# Designing a nanobody against an acyl carrier protein

The target was an acyl carrier protein from Micromonospora.

Target sequence: MNEIIADLMKVVTDITEGEVQPDPAQTGDDSIRNLGLNSLRMLNFLVTVEDMFGIEWEDDLPESVLGSFEQMARYITEQRDVQYA

Starting nanobody, numbered sequentially along its chain like the target: EVQLQASGGGFVQPGGSLRLSCAASGATDRIKVMGWFRQAPGKEREFVSAINRRLSFVHYYADSVKGRFTISRDNSKNTVYLQMNSLRAEDTATYYCAWFRGTLGDGDEGYWGQGTQVTVSS

In silico complex, binder last:
């Protein structure tokens, strides 16, 4: 779980070329939303995450999941378990 | 291999509307992003809009088209659309659809259509 969150934060830093560096202590609700990524950065972030973890976003994904490092990491963990179960 | 066919271009007066369609055939299961680009004669290709294949609320618009253009998709038809309203002379260009297996900056992972001409003139 913490490794996944750290990887997610690294992706944010990479796609923003260091302009946005998430606070490792801010991982809960709205922790991604509060970073203020513009729509192009968000588009690229989500594609990068799918590729890095080998997952697919589900059509009915709650938007709150995209706003939180903890919720996103939980979704990633669950998707990988279902995919390989 | 993905093959793209763009259509819906044409001649329209300023203030008019057009709807572009881009239908894909072939192996589309790895496509992550679908987008529209345009190129006017003597100008470089310009990114217009993109949409996430799975999450339709995740999309992007260039500043020059915000509020006038709307991207959408119908995955059951392997088709992406661009609704263009309030058209201006500056929108005159060949419009290309492109489908990507990764981010736009992730090398040469894109598939491109032949384009459809949009001409906005009084």
């Amino acid at each position: 779980m913490n490794e996944i969150i750290a990887d997610l934060m690294k992706v944010v830093t990479d796609i923003t070329e260091g302009e946005v560096q998430p606070d490792p202590a801010q991982t809960g609700d709205d922790s991604i939303r509060n970073l203020g990524l513009n729509s192009l950065r968000m588009l690229n972030f989500l594609v990068t995450v799918e590729d890095m973890f080998g997952i697919e976003w589900e059509d009915d994904l709650p938007e709150s999941v995209l706003g939180s490092f903890e919720q996103m990491a939980r979704y990633i963990t669950e998707q990988r378990d279902v995919q390989y179960a | 291999e993905v093959q793209l066919q763009a259509s819906g271009g044409g001649f329209v007066q300023p203030g008019g509307s057009l709807r572009l369609s881009c239908a894909a055939s072939g192996a589309t299961d790895r496509i992550k992003v679908m987008g529209w680009f345009r190129q006017a004669p003597g100008k470089e290709r310009e990114f217009v809009s993109a949409i996430n294949r799975r999450l339709s609320f995740v999309h992007y618009y260039a500043d020059s088209v915000k509020g006038r253009f709307t991207i959408s998709r119908d995955n059951s038809k392997n088709t992406v659309y661009l609704q263009m309203n309030s058209l201006r002379a500056e929108d005159t260009a060949t419009y290309y659809c492109a489908w990507f297996r990764g981010t736009l900056g992730d090398g040469d992972e894109g598939y491109w259509g032949q384009g459809t001409q949009v001409t906005v003139s009084s």

Every structure and binding outcome described here was predicted by computation, not measured.

## Round 1: Gly105Tyr

For Gly105Tyr, in the binder's CDR3 loop, the predicted call was worse binding. Neither the glycine nor the tyrosine made a steady contact with the target, so the contacts did not explain the decline. The starting design remained the running best.

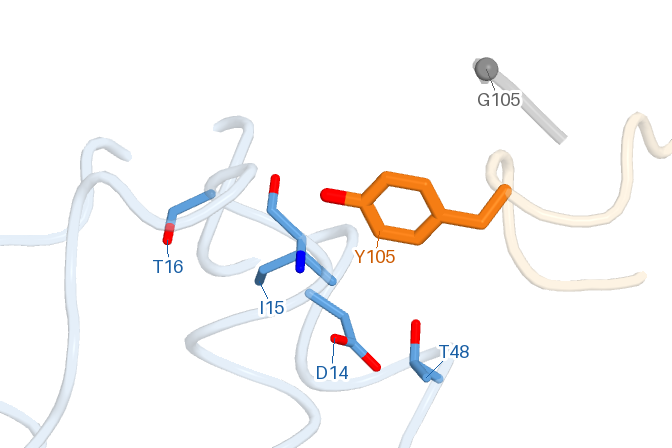
Gly105Tyr near target Asp14, Ile15, Thr16 and Thr48, with the old binder laid onto the new pose, the old side chain gray, the new one orange and target residues blue. Only one of the repeated predictions is pictured each time, with dashes for its possible hydrogen bonds; only those that persist from model to model count as bonds in the text.

## Round 2: Val33Asp

Val33Asp, in CDR1, came out as a large loss for predicted binding. Valine had rested against the target's Leu43, whereas the aspartate variant could not be placed reliably on the target. Burying a charge against a leucine means shedding water with no polar partner in return, which probably explained the loss. Valine stayed.

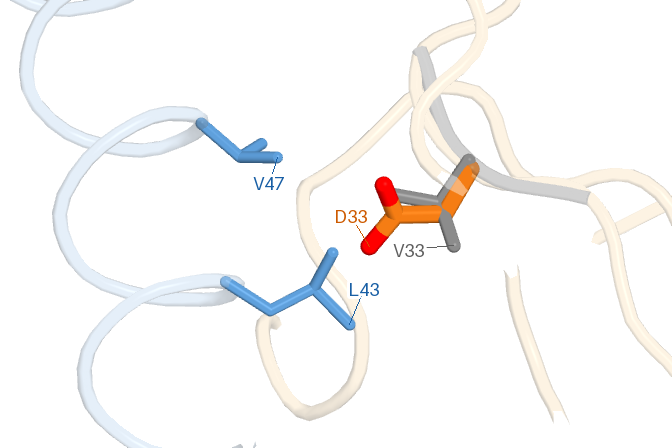
Val33Asp beside target Leu43 and Val47, with the variant laid onto the earlier design's pose.

## Round 3: Gly102Gln

The verdict on Gly102Gln, in CDR3, was strongly destabilizing for modelled binding. Glycine had only grazed the target's Val47, yet glutamine left the complex without a dependable structure. There may have been little room for a side chain, or the loop may have needed glycine's backbone freedom. Glycine was kept.

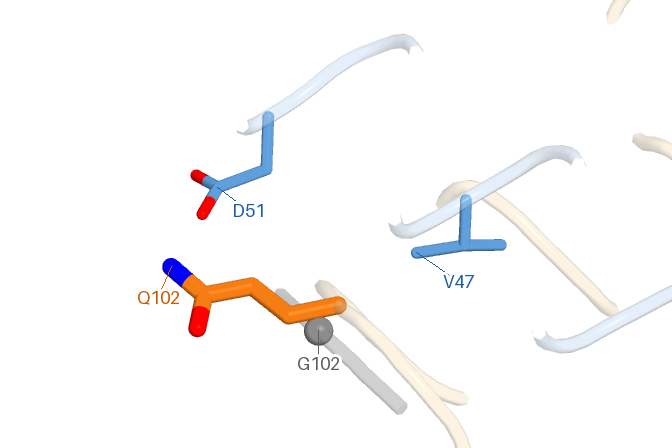
Gly102Gln with target Val47 and Asp51.

## Round 4: His59Phe

Following His59Phe, in CDR2, the binder was expected to bind about as tightly as the running best. Histidine had brushed the target's Ser39, and phenylalanine brushed both Ser39 and Leu43. A more hydrophobic ring apparently offered little at such a glancing position, and it was not adopted.

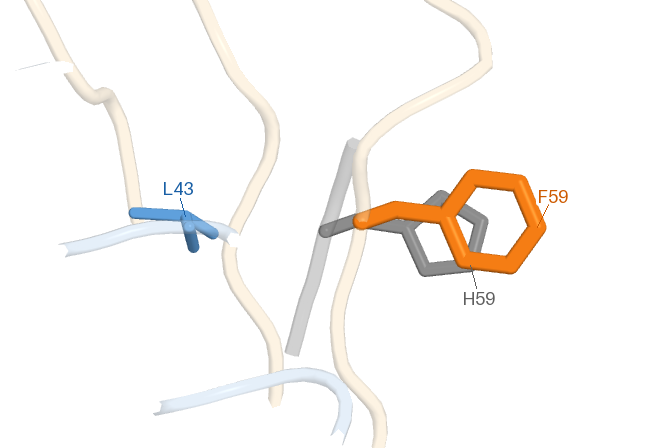
His59Phe next to target Leu43.

## Round 5: Ala50Ser

The Ala50Ser variant, altered in CDR2, was predicted to bind the target far worse. Alanine had made slight contact with the target's Leu43; with serine, no trustworthy binding arrangement emerged. Serine adds only a hydroxyl, but that group may have lacked a hydrogen-bond partner beside the leucine. Alanine remained.

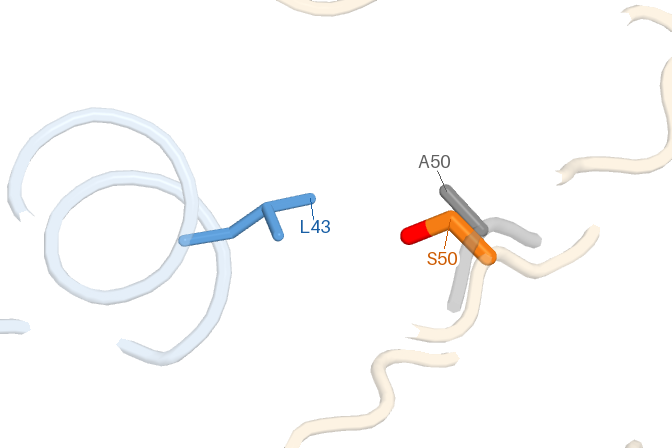
Ala50Ser next to target Leu43.

## Round 6: Asn52Arg

For Asn52Arg, in CDR2, the predicted call was no real difference. Asparagine had lightly touched the target's Leu43 and Leu46, while arginine formed a salt bridge with its Glu50.

Elsewhere, the binder's Phe47 gained contact with target Leu40, and its Arg54 and Leu55 gained packing and a backbone hydrogen bond, respectively, with target Asp59. However, binder Thr103 lost its hold on target Asn44 and Val47. The gains and losses seemed to cancel, and the running best was unchanged.

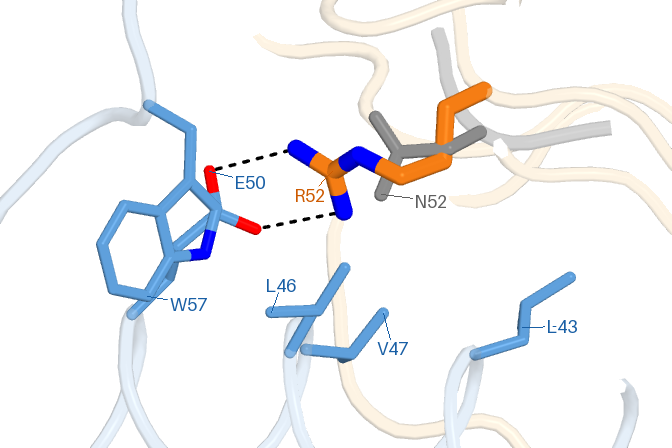
Asn52Arg among target Leu43, Leu46, Val47, Glu50 and Trp57.

## Round 7: Asn52Ser

Asn52Ser amounted to a large loss for predicted binding. The asparagine's light contacts with target Leu43 and Leu46 gave way to an uncertain placement of the whole binder. Since the longer arginine had been tolerated, serine may have been too short to fill the space or support the loop. Asparagine was retained.

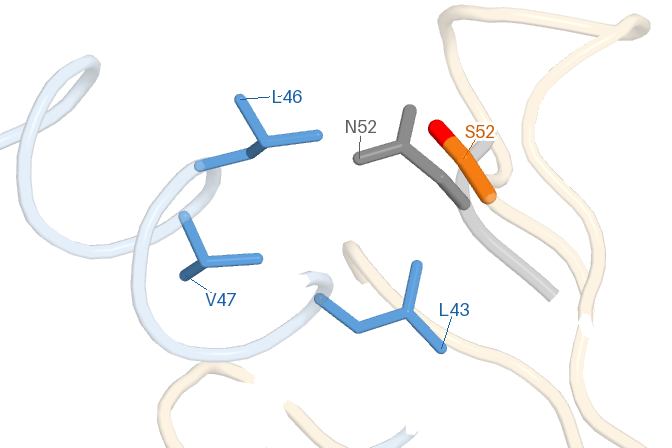
Asn52Ser with target Leu43, Leu46 and Val47.

## Round 8: Val33Ile

The verdict on Val33Ile, in CDR1, was stabilizing for modelled binding. Valine had lain against the target's Leu43, and isoleucine reached both Leu43 and Val47. The binder's Leu104 also gained a backbone hydrogen bond to target Asn44.

Isoleucine keeps valine's branched, nonpolar character and adds a carbon, which plausibly let it cover more of this hydrophobic helix face. The variant became the running best.

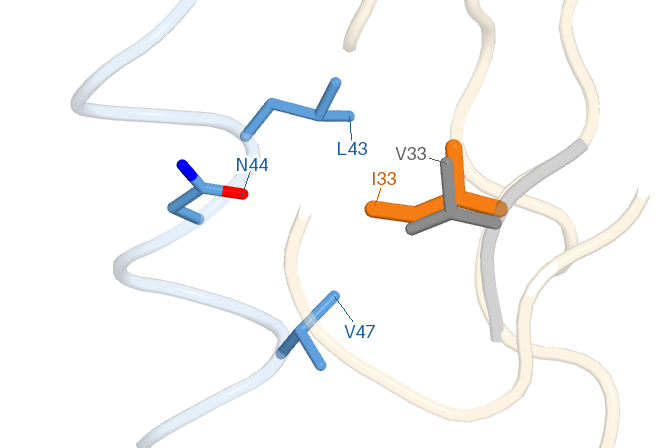
Val33Ile against target Leu43, Asn44 and Val47.

## Round 9: Lys32Ser

Following Lys32Ser, in CDR1, the binder was expected to bind much less tightly. In the running best, lysine lay against the target's Val47 and formed a salt bridge with Glu50. The serine variant yielded no reliable complex, probably because it had neither the reach nor the charge for those jobs. Lysine stayed.

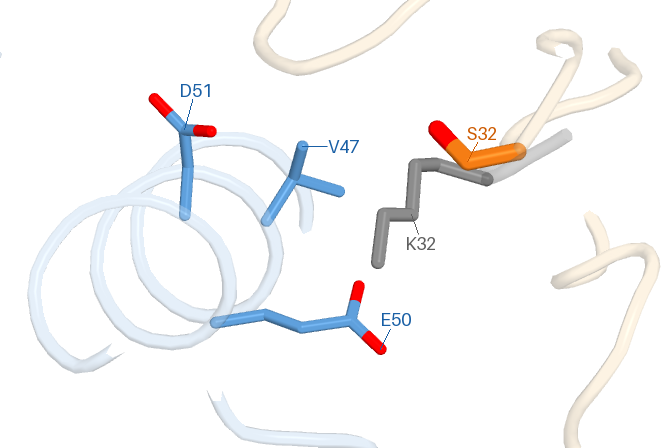
Lys32Ser with target Val47, Glu50 and Asp51.

## Round 10: Lys32Ile

The Lys32Ile variant was predicted to bind the target far worse, and its position on the target was unresolved. Isoleucine could in principle have replaced lysine's contact with target Val47, but not its salt bridge to Glu50. Together with serine, this suggested that the site needed a long, positive side chain. The substitution was dropped.

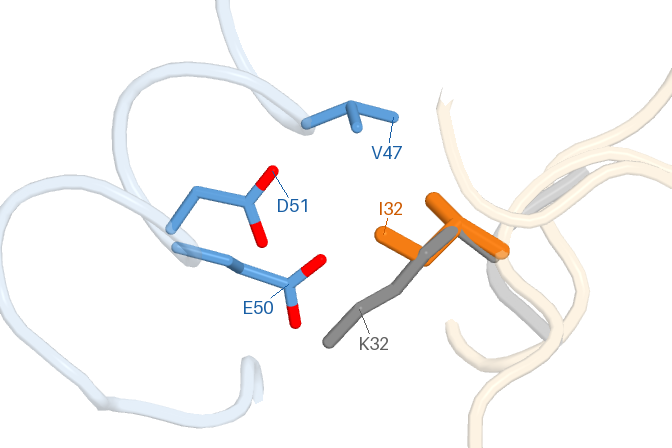
Lys32Ile near target Val47, Glu50 and Asp51, with the variant laid onto the earlier design's pose.

## Round 11: Gly102Asp

For Gly102Asp, in CDR3, the predicted call was worse binding. Where glycine had skimmed the target's Val47, aspartate put a negative charge close to the target's Asp51. Repulsion probably contributed, but neutral glutamine had fared very badly here too, so added bulk or lost flexibility was the likelier shared problem. Glycine was kept.

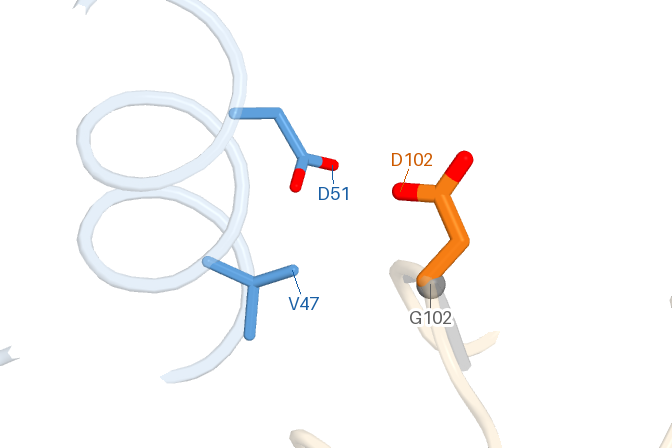
Gly102Asp with target Val47 and Asp51.

## Round 12: Ile33Arg

Ile33Arg registered as a large loss for predicted binding. Isoleucine had covered the target's Leu43 and Val47, while arginine produced no convincing complex. Both a negative and a positive residue had now done badly here, consistent with a nonpolar site that tolerated neither charge. Isoleucine remained.

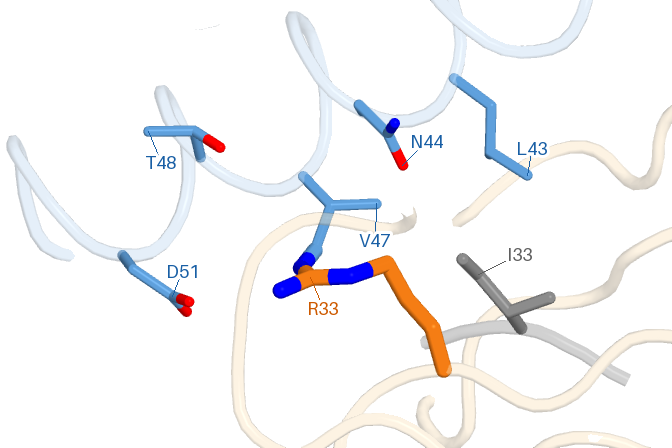
Ile33Arg among target Leu43, Asn44, Val47, Thr48 and Asp51.

## Round 13: Ile33Pro

The verdict on Ile33Pro was strongly destabilizing for modelled binding. Isoleucine's contacts with target Leu43 and Val47 were replaced by no dependable arrangement at all. Proline is nonpolar, but it has little reach, restricts the backbone and lacks an amide hydrogen, so shape probably mattered as well as hydrophobicity. It was not carried forward.

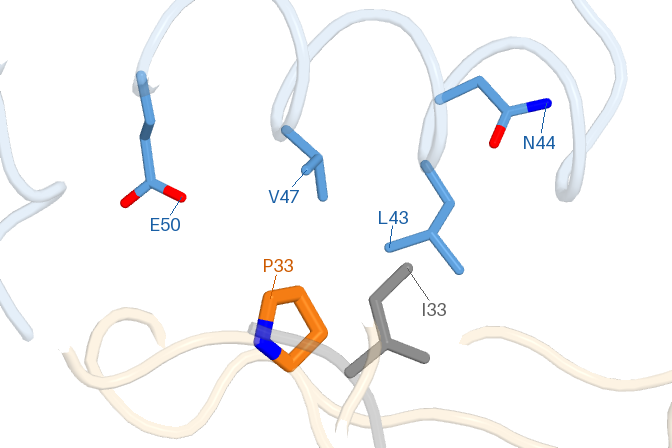
Ile33Pro with target Leu43, Asn44, Val47 and Glu50.

## Round 14: Leu104Arg

Following Leu104Arg, in CDR3, the binder was expected to bind much less tightly. Leucine had sat against the target's Leu43 while its backbone hydrogen-bonded to Asn44. With arginine the binder could not be positioned with confidence, perhaps because a long, charged side chain suited this nonpolar surface poorly. Leucine stayed.

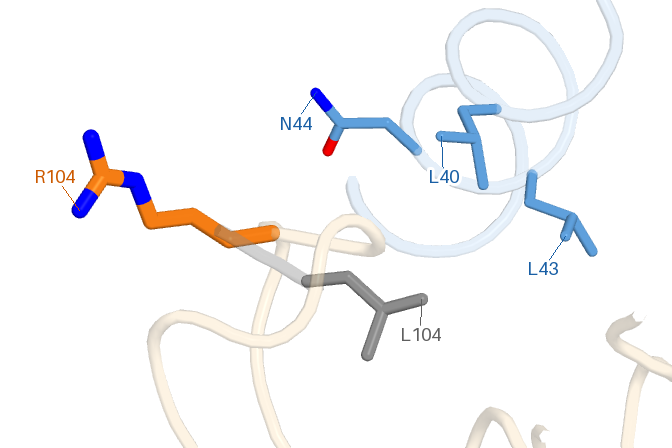
Leu104Arg beside target Leu40, Leu43 and Asn44.

## Round 15: Lys32Arg

The Lys32Arg variant was predicted to bind the target better. Lysine had contacted the target's Val47 and paired with Glu50; arginine lay along both and formed its salt bridge with Asp51 instead. The binder's Val58 also gained contact with target Met42.

Unlike serine and isoleucine, arginine preserved the positive charge, and its longer, flat-ended side chain apparently fitted this acidic stretch of helix better. This variant, which also carried Ile33, became the running best.

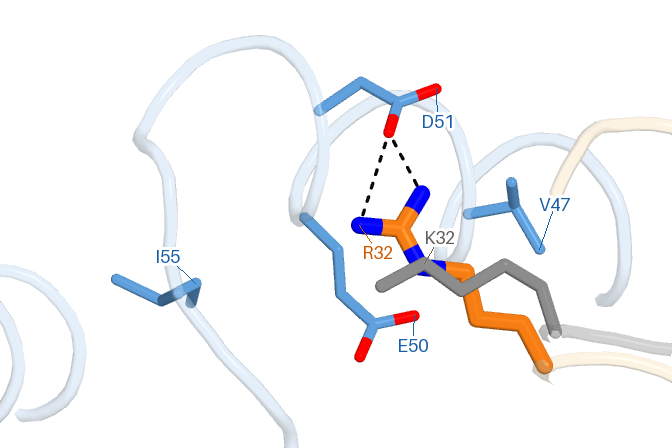
Lys32Arg with target Val47, Glu50, Asp51 and Ile55.

## Round 16: Phe57Val

For Phe57Val, in CDR2, the predicted call was far worse binding. Phenylalanine had pressed against the target's Glu63 and Leu66, which valine scarcely reached. Binder Val58 also lost target Met42, and a salt bridge gained between binder Arg32 and target Glu50 did not compensate. The site seemed to need the breadth of a ring, and phenylalanine was retained.

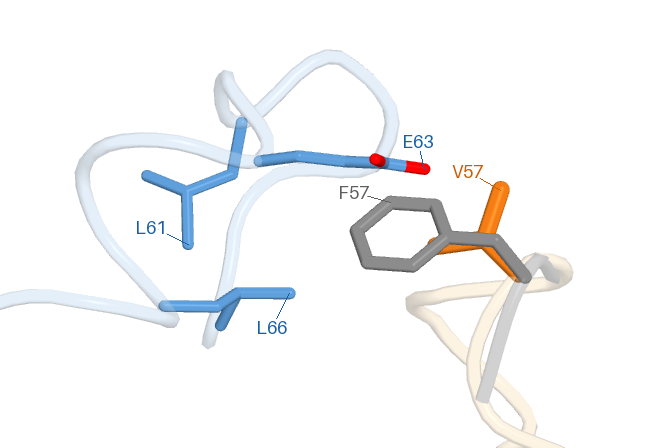
Phe57Val near target Leu61, Glu63 and Leu66.

## Round 17: Phe57Tyr

Phe57Tyr came out as a gain for predicted binding. Tyrosine kept phenylalanine's contacts with the target's Glu63 and Leu66, extended to Asp60 and Leu61, and hydrogen-bonded to the Leu61 backbone. Nearby, binder Leu55 gained contact with target Asp60, and binder Ser56 bonded to that residue through both backbone and side chain.

The ring preserved the packing that valine had lost, while the hydroxyl probably helped secure CDR2 against the target's loop. The variant became the running best.

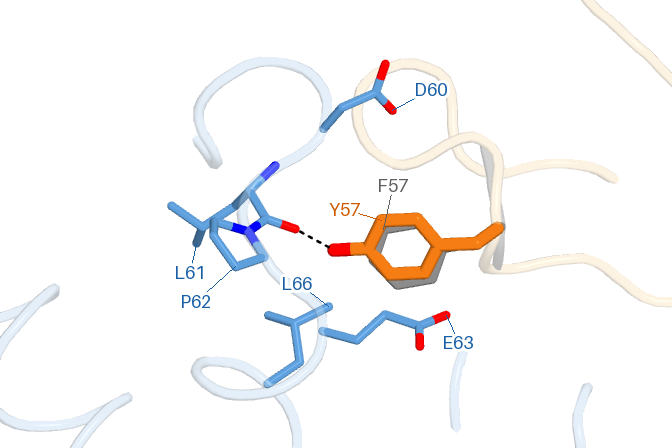
Phe57Tyr along target Asp60, Leu61, Pro62, Glu63 and Leu66.

## Round 18: Leu104Val

The verdict on Leu104Val, in CDR3, was roughly neutral for modelled binding. In the running best, leucine now leaned on the target's Leu40. Valine gave up that contact but kept the backbone hydrogen bond to target Asn44. Binder Ser56 and Tyr57 also lost their contacts with target Asp60, at no evident cost. A smaller nonpolar residue thus seemed sufficient, but leucine stayed.

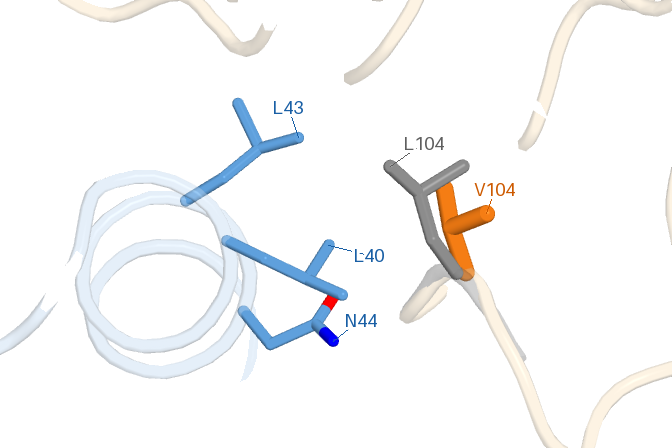
Leu104Val with target Leu40, Leu43 and Asn44.

## Round 19: Leu104Asn

Following Leu104Asn, the binder was expected to bind much less tightly. Asparagine kept neither leucine's contact with target Leu40 nor its backbone hydrogen bond to Asn44, and the neighboring binder Thr103 lost Asn44 as well. Given the results with valine and arginine, a nonpolar side chain may have been needed to hold this part of CDR3 in place. Leucine was kept.

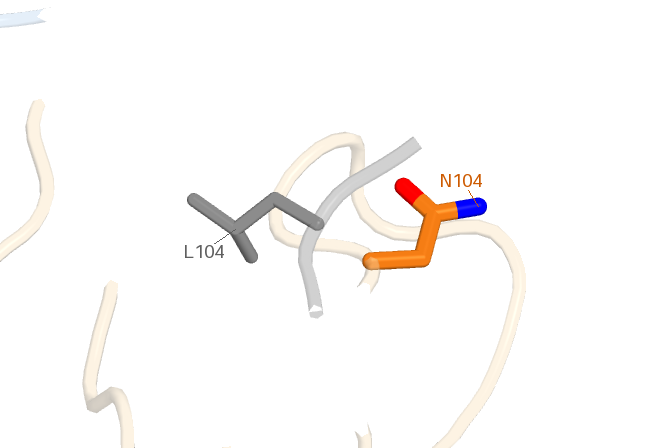
Leu104Asn, with the old binder laid onto the new pose and no target residue close enough to be drawn.

## The final design

The overall best was the design from round 17, carrying Val33Ile, Lys32Arg and Phe57Tyr. It was predicted to bind far better than the starting nanobody, with a confidently modelled interface.

Final sequence: EVQLQASGGGFVQPGGSLRLSCAASGATDRIRIMGWFRQAPGKEREFVSAINRRLSYVHYYADSVKGRFTISRDNSKNTVYLQMNSLRAEDTATYYCAWFRGTLGDGDEGYWGQGTQVTVSS

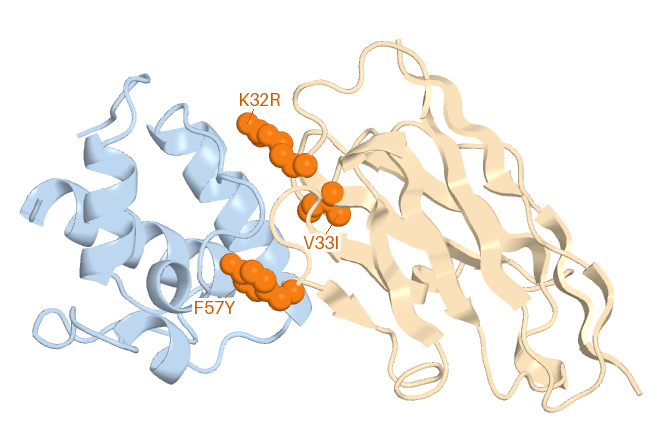
The whole final complex, with the target pale blue, the binder pale orange and the side chains that differ from the start as orange spheres.

## What this target wanted from a binder

On the target's helical face, the predictions favored nonpolar side chains: binder Ile33 against Leu43 and Val47, and leucine or valine at binder position 104, with its backbone bonded to Asn44. Binder Val58 and Thr103, never varied, also covered this face. Beside it, target Glu50 and Asp51 favored a long, positive residue at binder position 32, with arginine ahead of lysine.

Along the target's stretch from Glu56 to Leu66, the predictions favored an aromatic ring at binder position 57, preferably tyrosine. Binder Leu55 added packing, Ser56 added hydrogen bonds, Arg54 paired with target Glu56 and Asp59, and framework Arg73 paired with target Asp60, although none of these was tested by substitution.

The predictions disfavored charge or proline at binder position 33, uncharged replacements at 32, a small side chain at 57, and polar or charged residues at 104. They also argued against serine at 50 or 52 and against the replacements tried for Gly102 and Gly105, even though those positions made little or no contact with the target.